The binder covers a patch on the putative thioesterase domain of a Moraxella protein, where a helix runs beside a strand. Our starting point is a 79-residue minibinder that faces this patch with its own strands.

Target: MMKPLSYFLDRIPAASSLDIRVLEHDASCVRLLLPYQGNTNHHQTMFGGSLSLATTLAGWAILYENVPKVDGNIVIKSSQMRYLAPAPSDVEVVAELDDMDCQSVKEAFERFGRARVNVVCRLYCDQKDVGHFSGIYVAIKPNDTHQ

Starting binder: SMDPFDARGLNEAQVRERFAEAARANGYTLRRMRVPDLDDEGYVSVRAVVTDPSGALYDVLWVYFGEDARSLLVMRRIN

Predicted complex (target, then binder):
Amino acid sequence: MMKPLSYFLDRIPAASSLDIRVLEHDASCVRLLLPYQGNTNHHQTMFGGSLSLATTLAGWAILYENVPKVDGNIVIKSSQMRYLAPAPSDVEVVAELDDMDCQSVKEAFERFGRARVNVVCRLYCDQKDVGHFSGIYVAIKPNDTHQ
Amino acid sequence: SMDPFDARGLNEAQVRERFAEAARANGYTLRRMRVPDLDDEGYVSVRAVVTDPSGALYDVLWVYFGEDARSLLVMRRIN
């Protein structure tokens, strides 16, 4: 039985502490809301650490949507974040994978027991581009000792 | 389909040349190529557009996992 995405997100205290909410999720797109309330810096804009956490989670989530048999065994290997503009209100984080990446990760996981993908996330505040994130994630088939 | 090659230690120019050779050897004409991923652990990805002798156009994703010496090819017709 594959666990829903919410099972894992509810068990990450950092996501709960930032009040991150899932707006939509499927194999091609994950959209999260990072509320301004509770996530501000001392300049009255969105804290960069909150933005980085939200994009990290979005990338994690879209890989999970593609390989749910991973049972949460996904790690981020590296990431880069570009902050393009200050965000003075709620931010939407969008992770997307095209059909070929989706097919590649599913096939790699099935054939090799692992998948690796670079996920790009975009950040929007009032529909304006406020940041770009790129993260390399690895999904590894869980050990058999346990299911 | 294309024959895999060992991409460990290759730079982008070498990956491009080896991929183009593999494409030609399998009857494809290379139209466009990018190497979005190439790292020091031997992971490589190639995105390409090729045509076959019938004029069919394909998007191609080739991925090489240097740790396992394994590769994966995804091709999708686009015309």
């Amino acid at each position: 039985m594959m666990k829903p995405l919410s099972y894992f997100l509810d068990r990450i205290p950092a996501a709960s502490s930032l009040d991150i909410r899932v707006l939509e999720h499927d194999a091609s797109c994950v959209r999260l809301l990072l509320p301004y309330q509770g996530n501000t810096n001392h300049h009255q804009t969105m804290f960069g650490g909150s933005l980085s956490l939200a994009t990290t989670l979005a990338g994690w989530a879209i890989l999970y949507e593609n390989v749910p048999k991973v049972d949460g065994n996904i790690v981020i290997k590296s990431s880069q974040m570009r902050y393009l503009a200050p965000a003075p209100s709620d931010v939407e984080v969008v992770a997307e994978l095209d059909d070929m990446d989706c097919q590649s990760v599913k096939e790699a996981f099935e054939r090799f027991g692992r998948a690796r993908v670079n996920v790009v996330c975009r950040l929007y505040c009032d529909q304006k581009d406020v940041g770009h994130f790129s993260g390399i994630y690895v999904a590894i088939k869980p050990n058999d000792t346990h299911q | 389909s294309m024959d895999p090659f060992d991409a460990r230690g290759l730079n982008e120019a070498q990956v491009r040349e080896r991929f183009a050779e593999a494409a030609r050897a399998n009857g494809y004409t290379l139209r466009r190529m990018r190497v979005p991923d190439l790292d020091d652990e031997g992971y490589v990805s190639v995105r390409a557009v090729v045509t076959d002798p019938s004029g069919a156009l394909y998007d191609v994703l080739w991925v090489y996992f240097g740790e396992d010496a394994r590769s994966l090819l995804v091709m999708r017709r686009i015309n």

The target's helix presents acidic D99 and D101 and nonpolar M100, A108 and F112, while its strand carries basic R114 and R116. Nothing here is measured in a lab: the structures are predictions, and each effect is judged by how the model scores the interface. Every candidate is compared with the current lead, initially the starting binder.

## Candidate 1

D37N with R47V scores far below the lead. Loop residue D37 only grazes the target, but R47, on the second strand, forms salt bridges with the target's D98 and D101. Valine cannot, which may be why no reliable pose emerges.

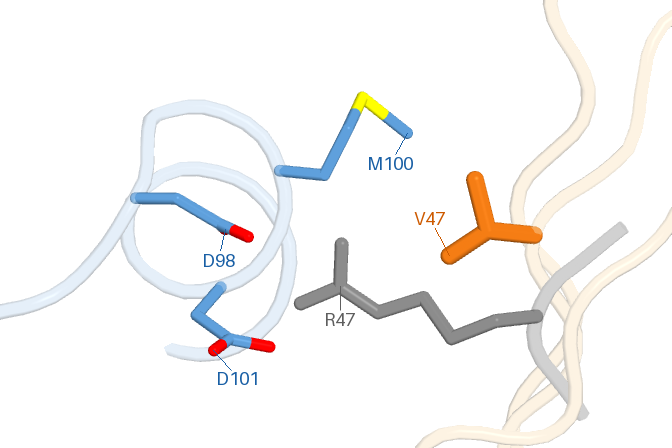
R47V near target D98, M100 and D101, with the old side chain gray, the new one orange and target residues blue. The close-ups each come from a single predicted structure, whose polar contacts are dashed; some don't hold up in repeat predictions, and the text doesn't count them.

## Candidate 2

R47I with L61F is predicted to impair binding severely. The same salt bridges become impossible, and a bulkier ring replaces the third-strand leucine resting on the target's M100. Without a dependable pose, we cannot apportion blame.

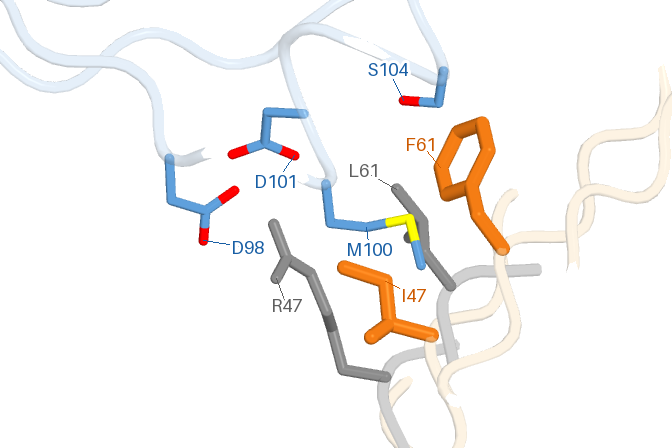
L61F and R47I beside target D98, M100, D101 and S104.

## Candidate 3

A20E, in the first helix, and Y58H, on the third strand, leave the score about level. Neither position holds a steady target contact, before or after.

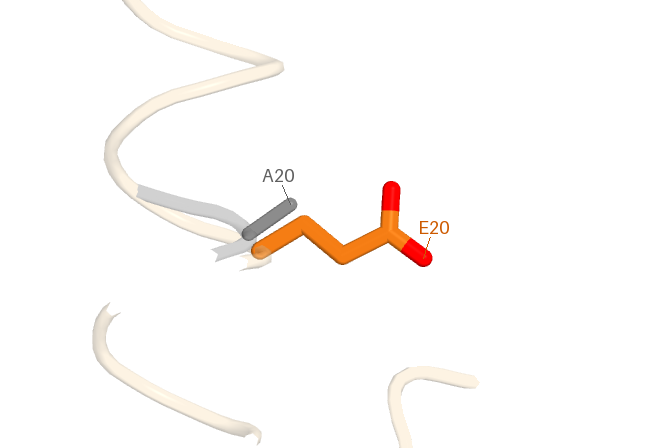
A20E, with no target residue near enough to draw.

## Candidate 4

Y43H with L72Y is far inferior by the score. On the second strand, histidine still lies against the target's R116. On the fourth, L72 touches the target's E107, A108, R111 and F112; tyrosine gives up E107 and R111 and hydrogen-bonds to S104. It may be too large here.

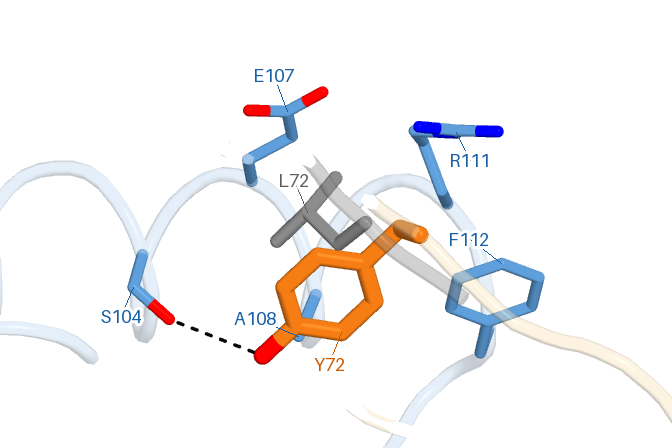
L72Y among target S104, E107, A108, R111 and F112.

## Candidate 5

F65W, D68K and R76L make binding much less likely, by the model. Tryptophan on the third strand keeps the target's F112 but loses A108, and the loop lysine reaches target Q147. Leucine on the fourth strand forfeits a salt bridge to target D99, and the binder's R47 loses its bridge to D101. Weaker charge pairing plausibly contributes.

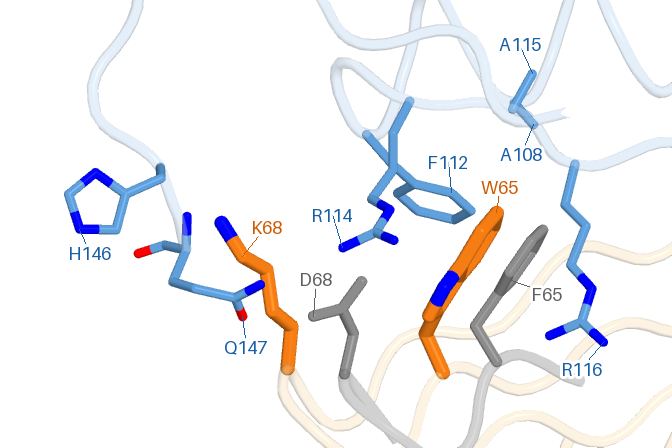
F65W and D68K with target A108, F112, R114, R116 and Q147.

## Candidate 6

V15I, V63I and E67P score much like the lead. Helix position 15 makes no steady contact, and strand position 63 still just brushes the target's S104. Proline removes a loop salt bridge to target R114, so that bridge looks dispensable, though a new one from binder D37 to target R116 may compensate.

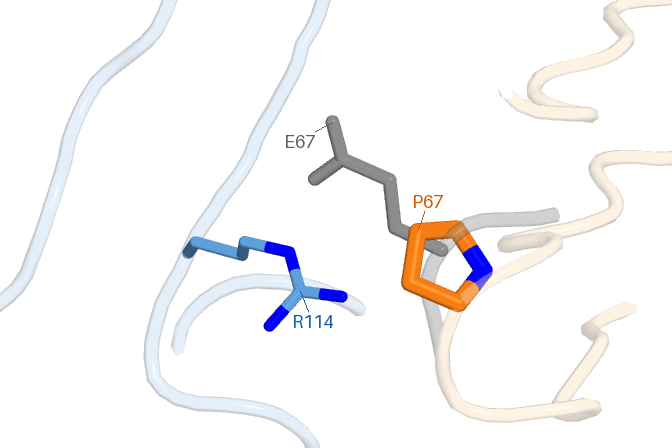
E67P beside target R114.

## Candidate 7

With Y43W and R47Q, the binder is predicted to bind far more weakly. Tryptophan extends from the target's R116 to V117 and I136, but neutral glutamine lets go of D98 and D101. The extra packing apparently cannot replace those charge pairs.

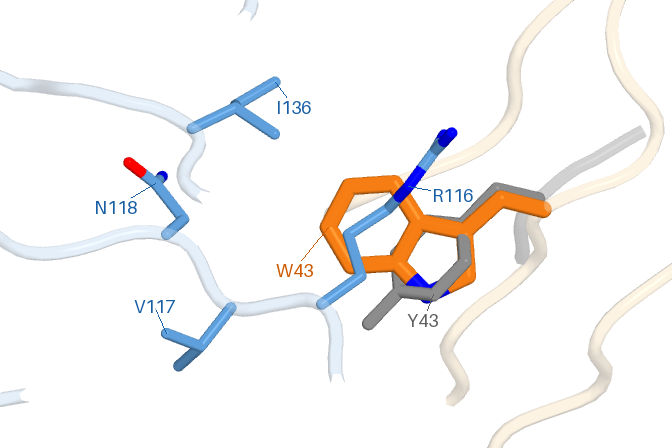
Y43W against target R116, V117, N118 and I136.

## Candidate 8

E41W, R70I and R76F score below the lead. The loop tryptophan trades a salt bridge with target K77 for contact with S78, while isoleucine on the fourth strand stays on target F112. Phenylalanine lies against the target's D99, M100 and Q103, but has no charge to offer D99, a possible cost.

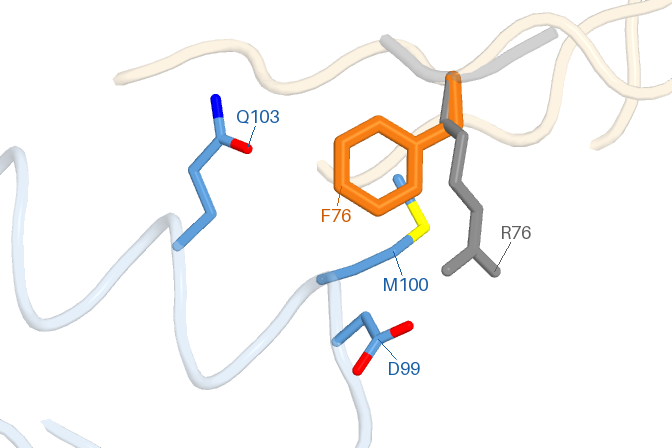
R76F near target D99, M100 and Q103.

## Candidate 9

Y43A with D59G falls far below the lead's score. Alanine removes the ring covering target R116, and glycine removes the third-strand side chain touching target M100. Glycine may also loosen the strand, but the model finds no trustworthy pose to inspect.

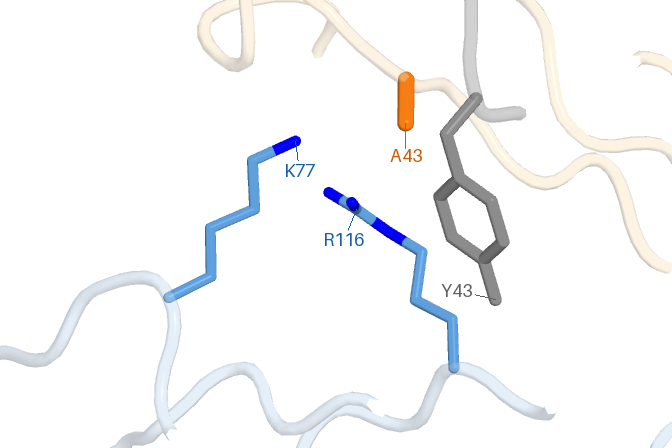
Y43A near target K77 and R116.

## Candidate 10

Y43D with L72Y is predicted to weaken binding greatly. Aspartate gains salt bridges to the target's R114 and R116, yet tyrosine again loses E107 and R111, and binder L61 leaves target M100. New charge pairs do not guarantee a higher score.

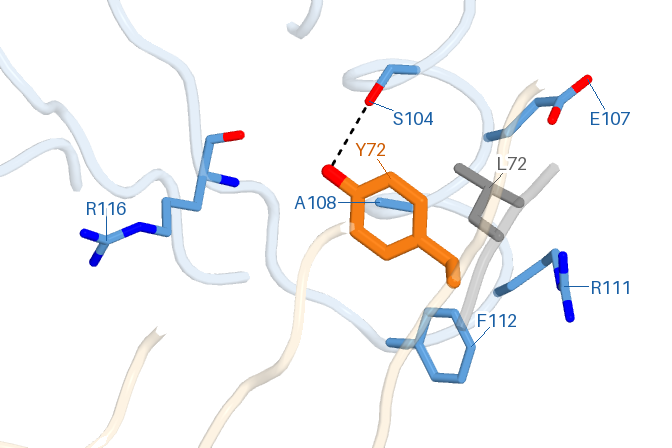
L72Y with target S104, E107, A108, R111, F112 and R116.

## Candidate 11

E41K, Y43N and L72Y are inferior by the score. Lysine loses the bridge to target K77, asparagine leaves R116, and the pose changes, putting Y72 by the target's L23, L33 and E92. L72Y has always come with a swap at 43, so their effects remain entangled.

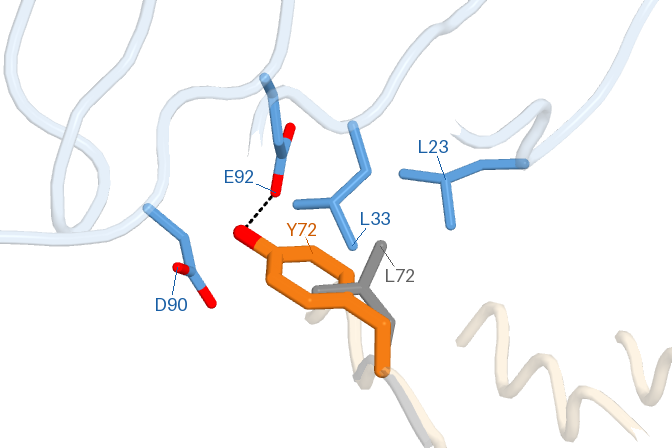
L72Y near target L23, L33, D90 and E92, with the old binder laid onto the new pose.

## Candidate 12

D59A with L72V is predicted to improve binding. Alanine keeps contact with the target's M100 while removing a negative charge near an acidic stretch. Valine exchanges target R111 for S104 and retains E107, A108 and F112, perhaps letting the strand sit more snugly. Both swaps enter the current lead.

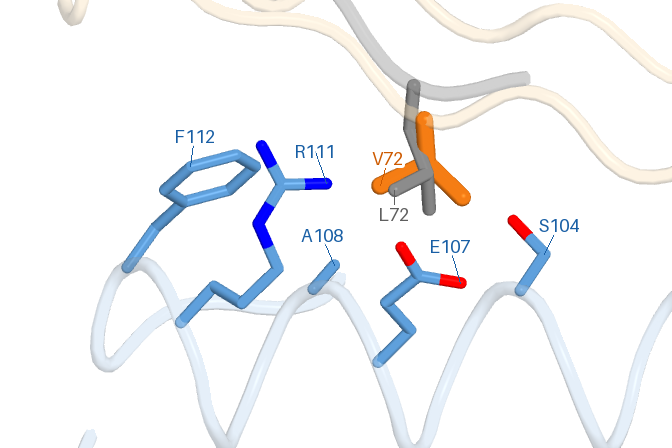
L72V among target S104, E107, A108, R111 and F112.

## Candidate 13

T51S with F65Y scores above that lead, and both carry forward. Position 51, on the second strand, has no steady target contact. Tyrosine keeps the target's A108 and F112, adds A115 and R116, and hydrogen-bonds to the R116 backbone. Its hydroxyl is the likely explanation, although the swap is not tested alone.

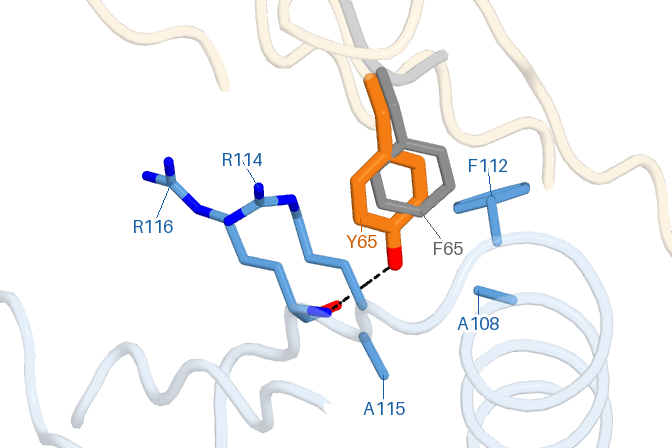
F65Y with target A108, F112, R114, A115 and R116.

## Candidate 14

D37Y with R47I is less likely to bind, by the model. Tyrosine settles on the target's R116 and I136, and isoleucine on M100 and D101. Binder R34 takes over the bridges to target D98 and D101, but Y65 loses its hydrogen bond and some packing, which may account for the drop.

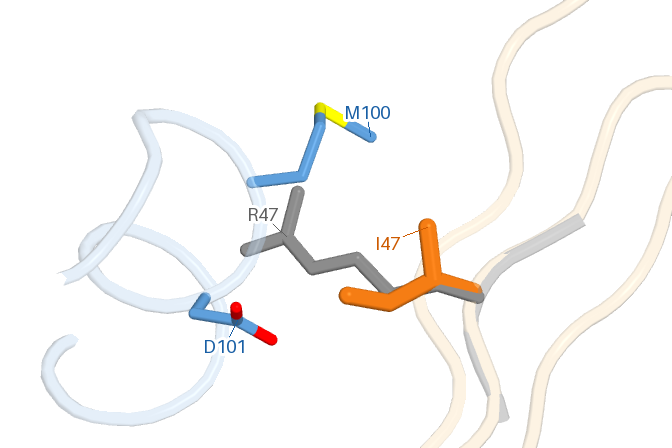
R47I near target M100 and D101, with the old binder laid onto the new pose.

## Candidate 15

V63N, E67R and R76K are superior by the score, and all join the current lead. Asparagine turns a glancing contact with target S104 into a hydrogen bond, and lysine preserves the bridge to D99 while touching M100. Arginine puts like charge beside target R114, so its contacts do not explain the gain.

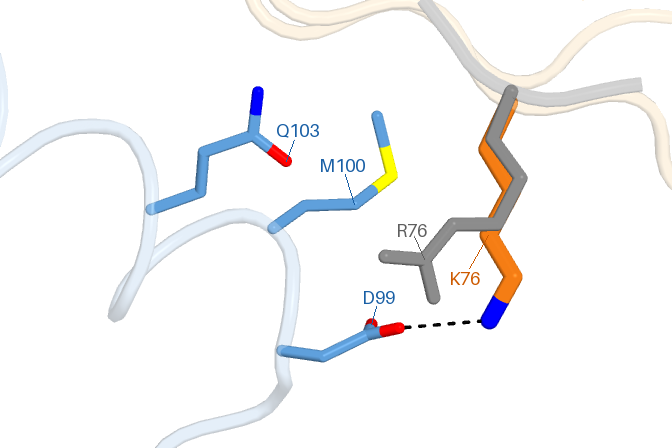
R76K near target D99, M100 and Q103.

## Candidate 16

R32E with Y43F scores about the same, so the lead stands. Position 32, on the first strand, makes no steady contact. Phenylalanine loses a hydrogen bond to the target's R116 backbone but still covers that residue, suggesting that the ring matters more than the hydroxyl.

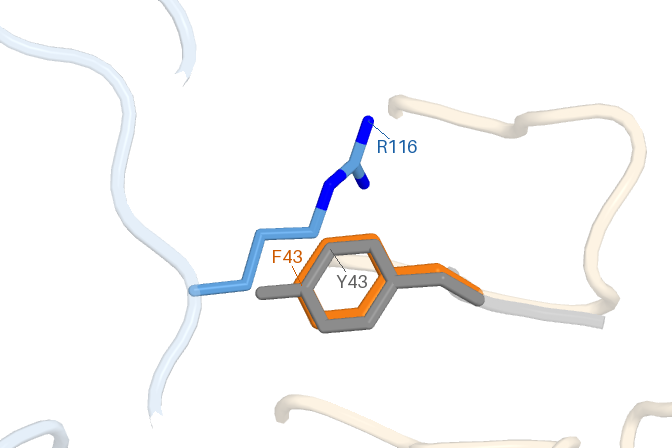
Y43F against target R116.

## What the target asks for

The best design is candidate 15, carrying T51S, D59A, V63N, F65Y, E67R, L72V and R76K. It scores far above the start, with a confidently predicted interface.

Final binder: SMDPFDARGLNEAQVRERFAEAARANGYTLRRMRVPDLDDEGYVSVRAVVSDPSGALYAVLWNYYGRDARSVLVMKRIN

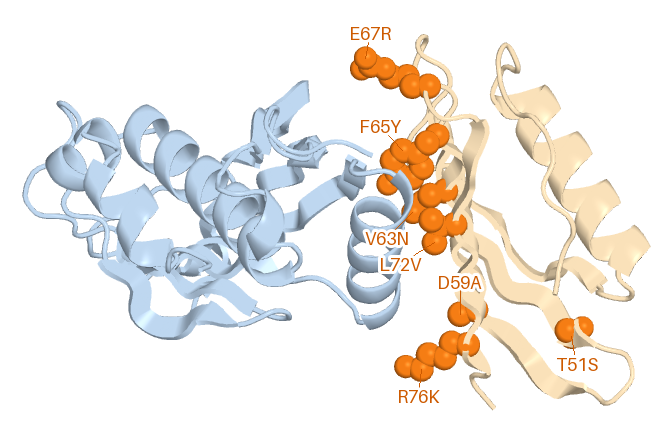
The final complex, with the target pale blue, the binder pale orange and side chains that differ from the start as orange spheres.

Because the swaps come in groups, the lessons are inferences. The predictions favor positive charge facing the target's acidic stretch: binder R47 for D98 and D101, and lysine or arginine at 76 for D99. Along the target's helix, they favor modest nonpolar side chains, as in binder A59, L61, V72 and V74, with N63 hydrogen-bonding to target S104.

Around the target's R116, they favor tyrosine at binder position 65 and tyrosine or phenylalanine at 43, flanked by acidic D37 and D39. Position 67 appears tolerant. The changes to avoid, since they appear only in lower-scoring candidates, are neutral residues at 47 or 76, tyrosine at 72, and smaller residues or tryptophan at 43.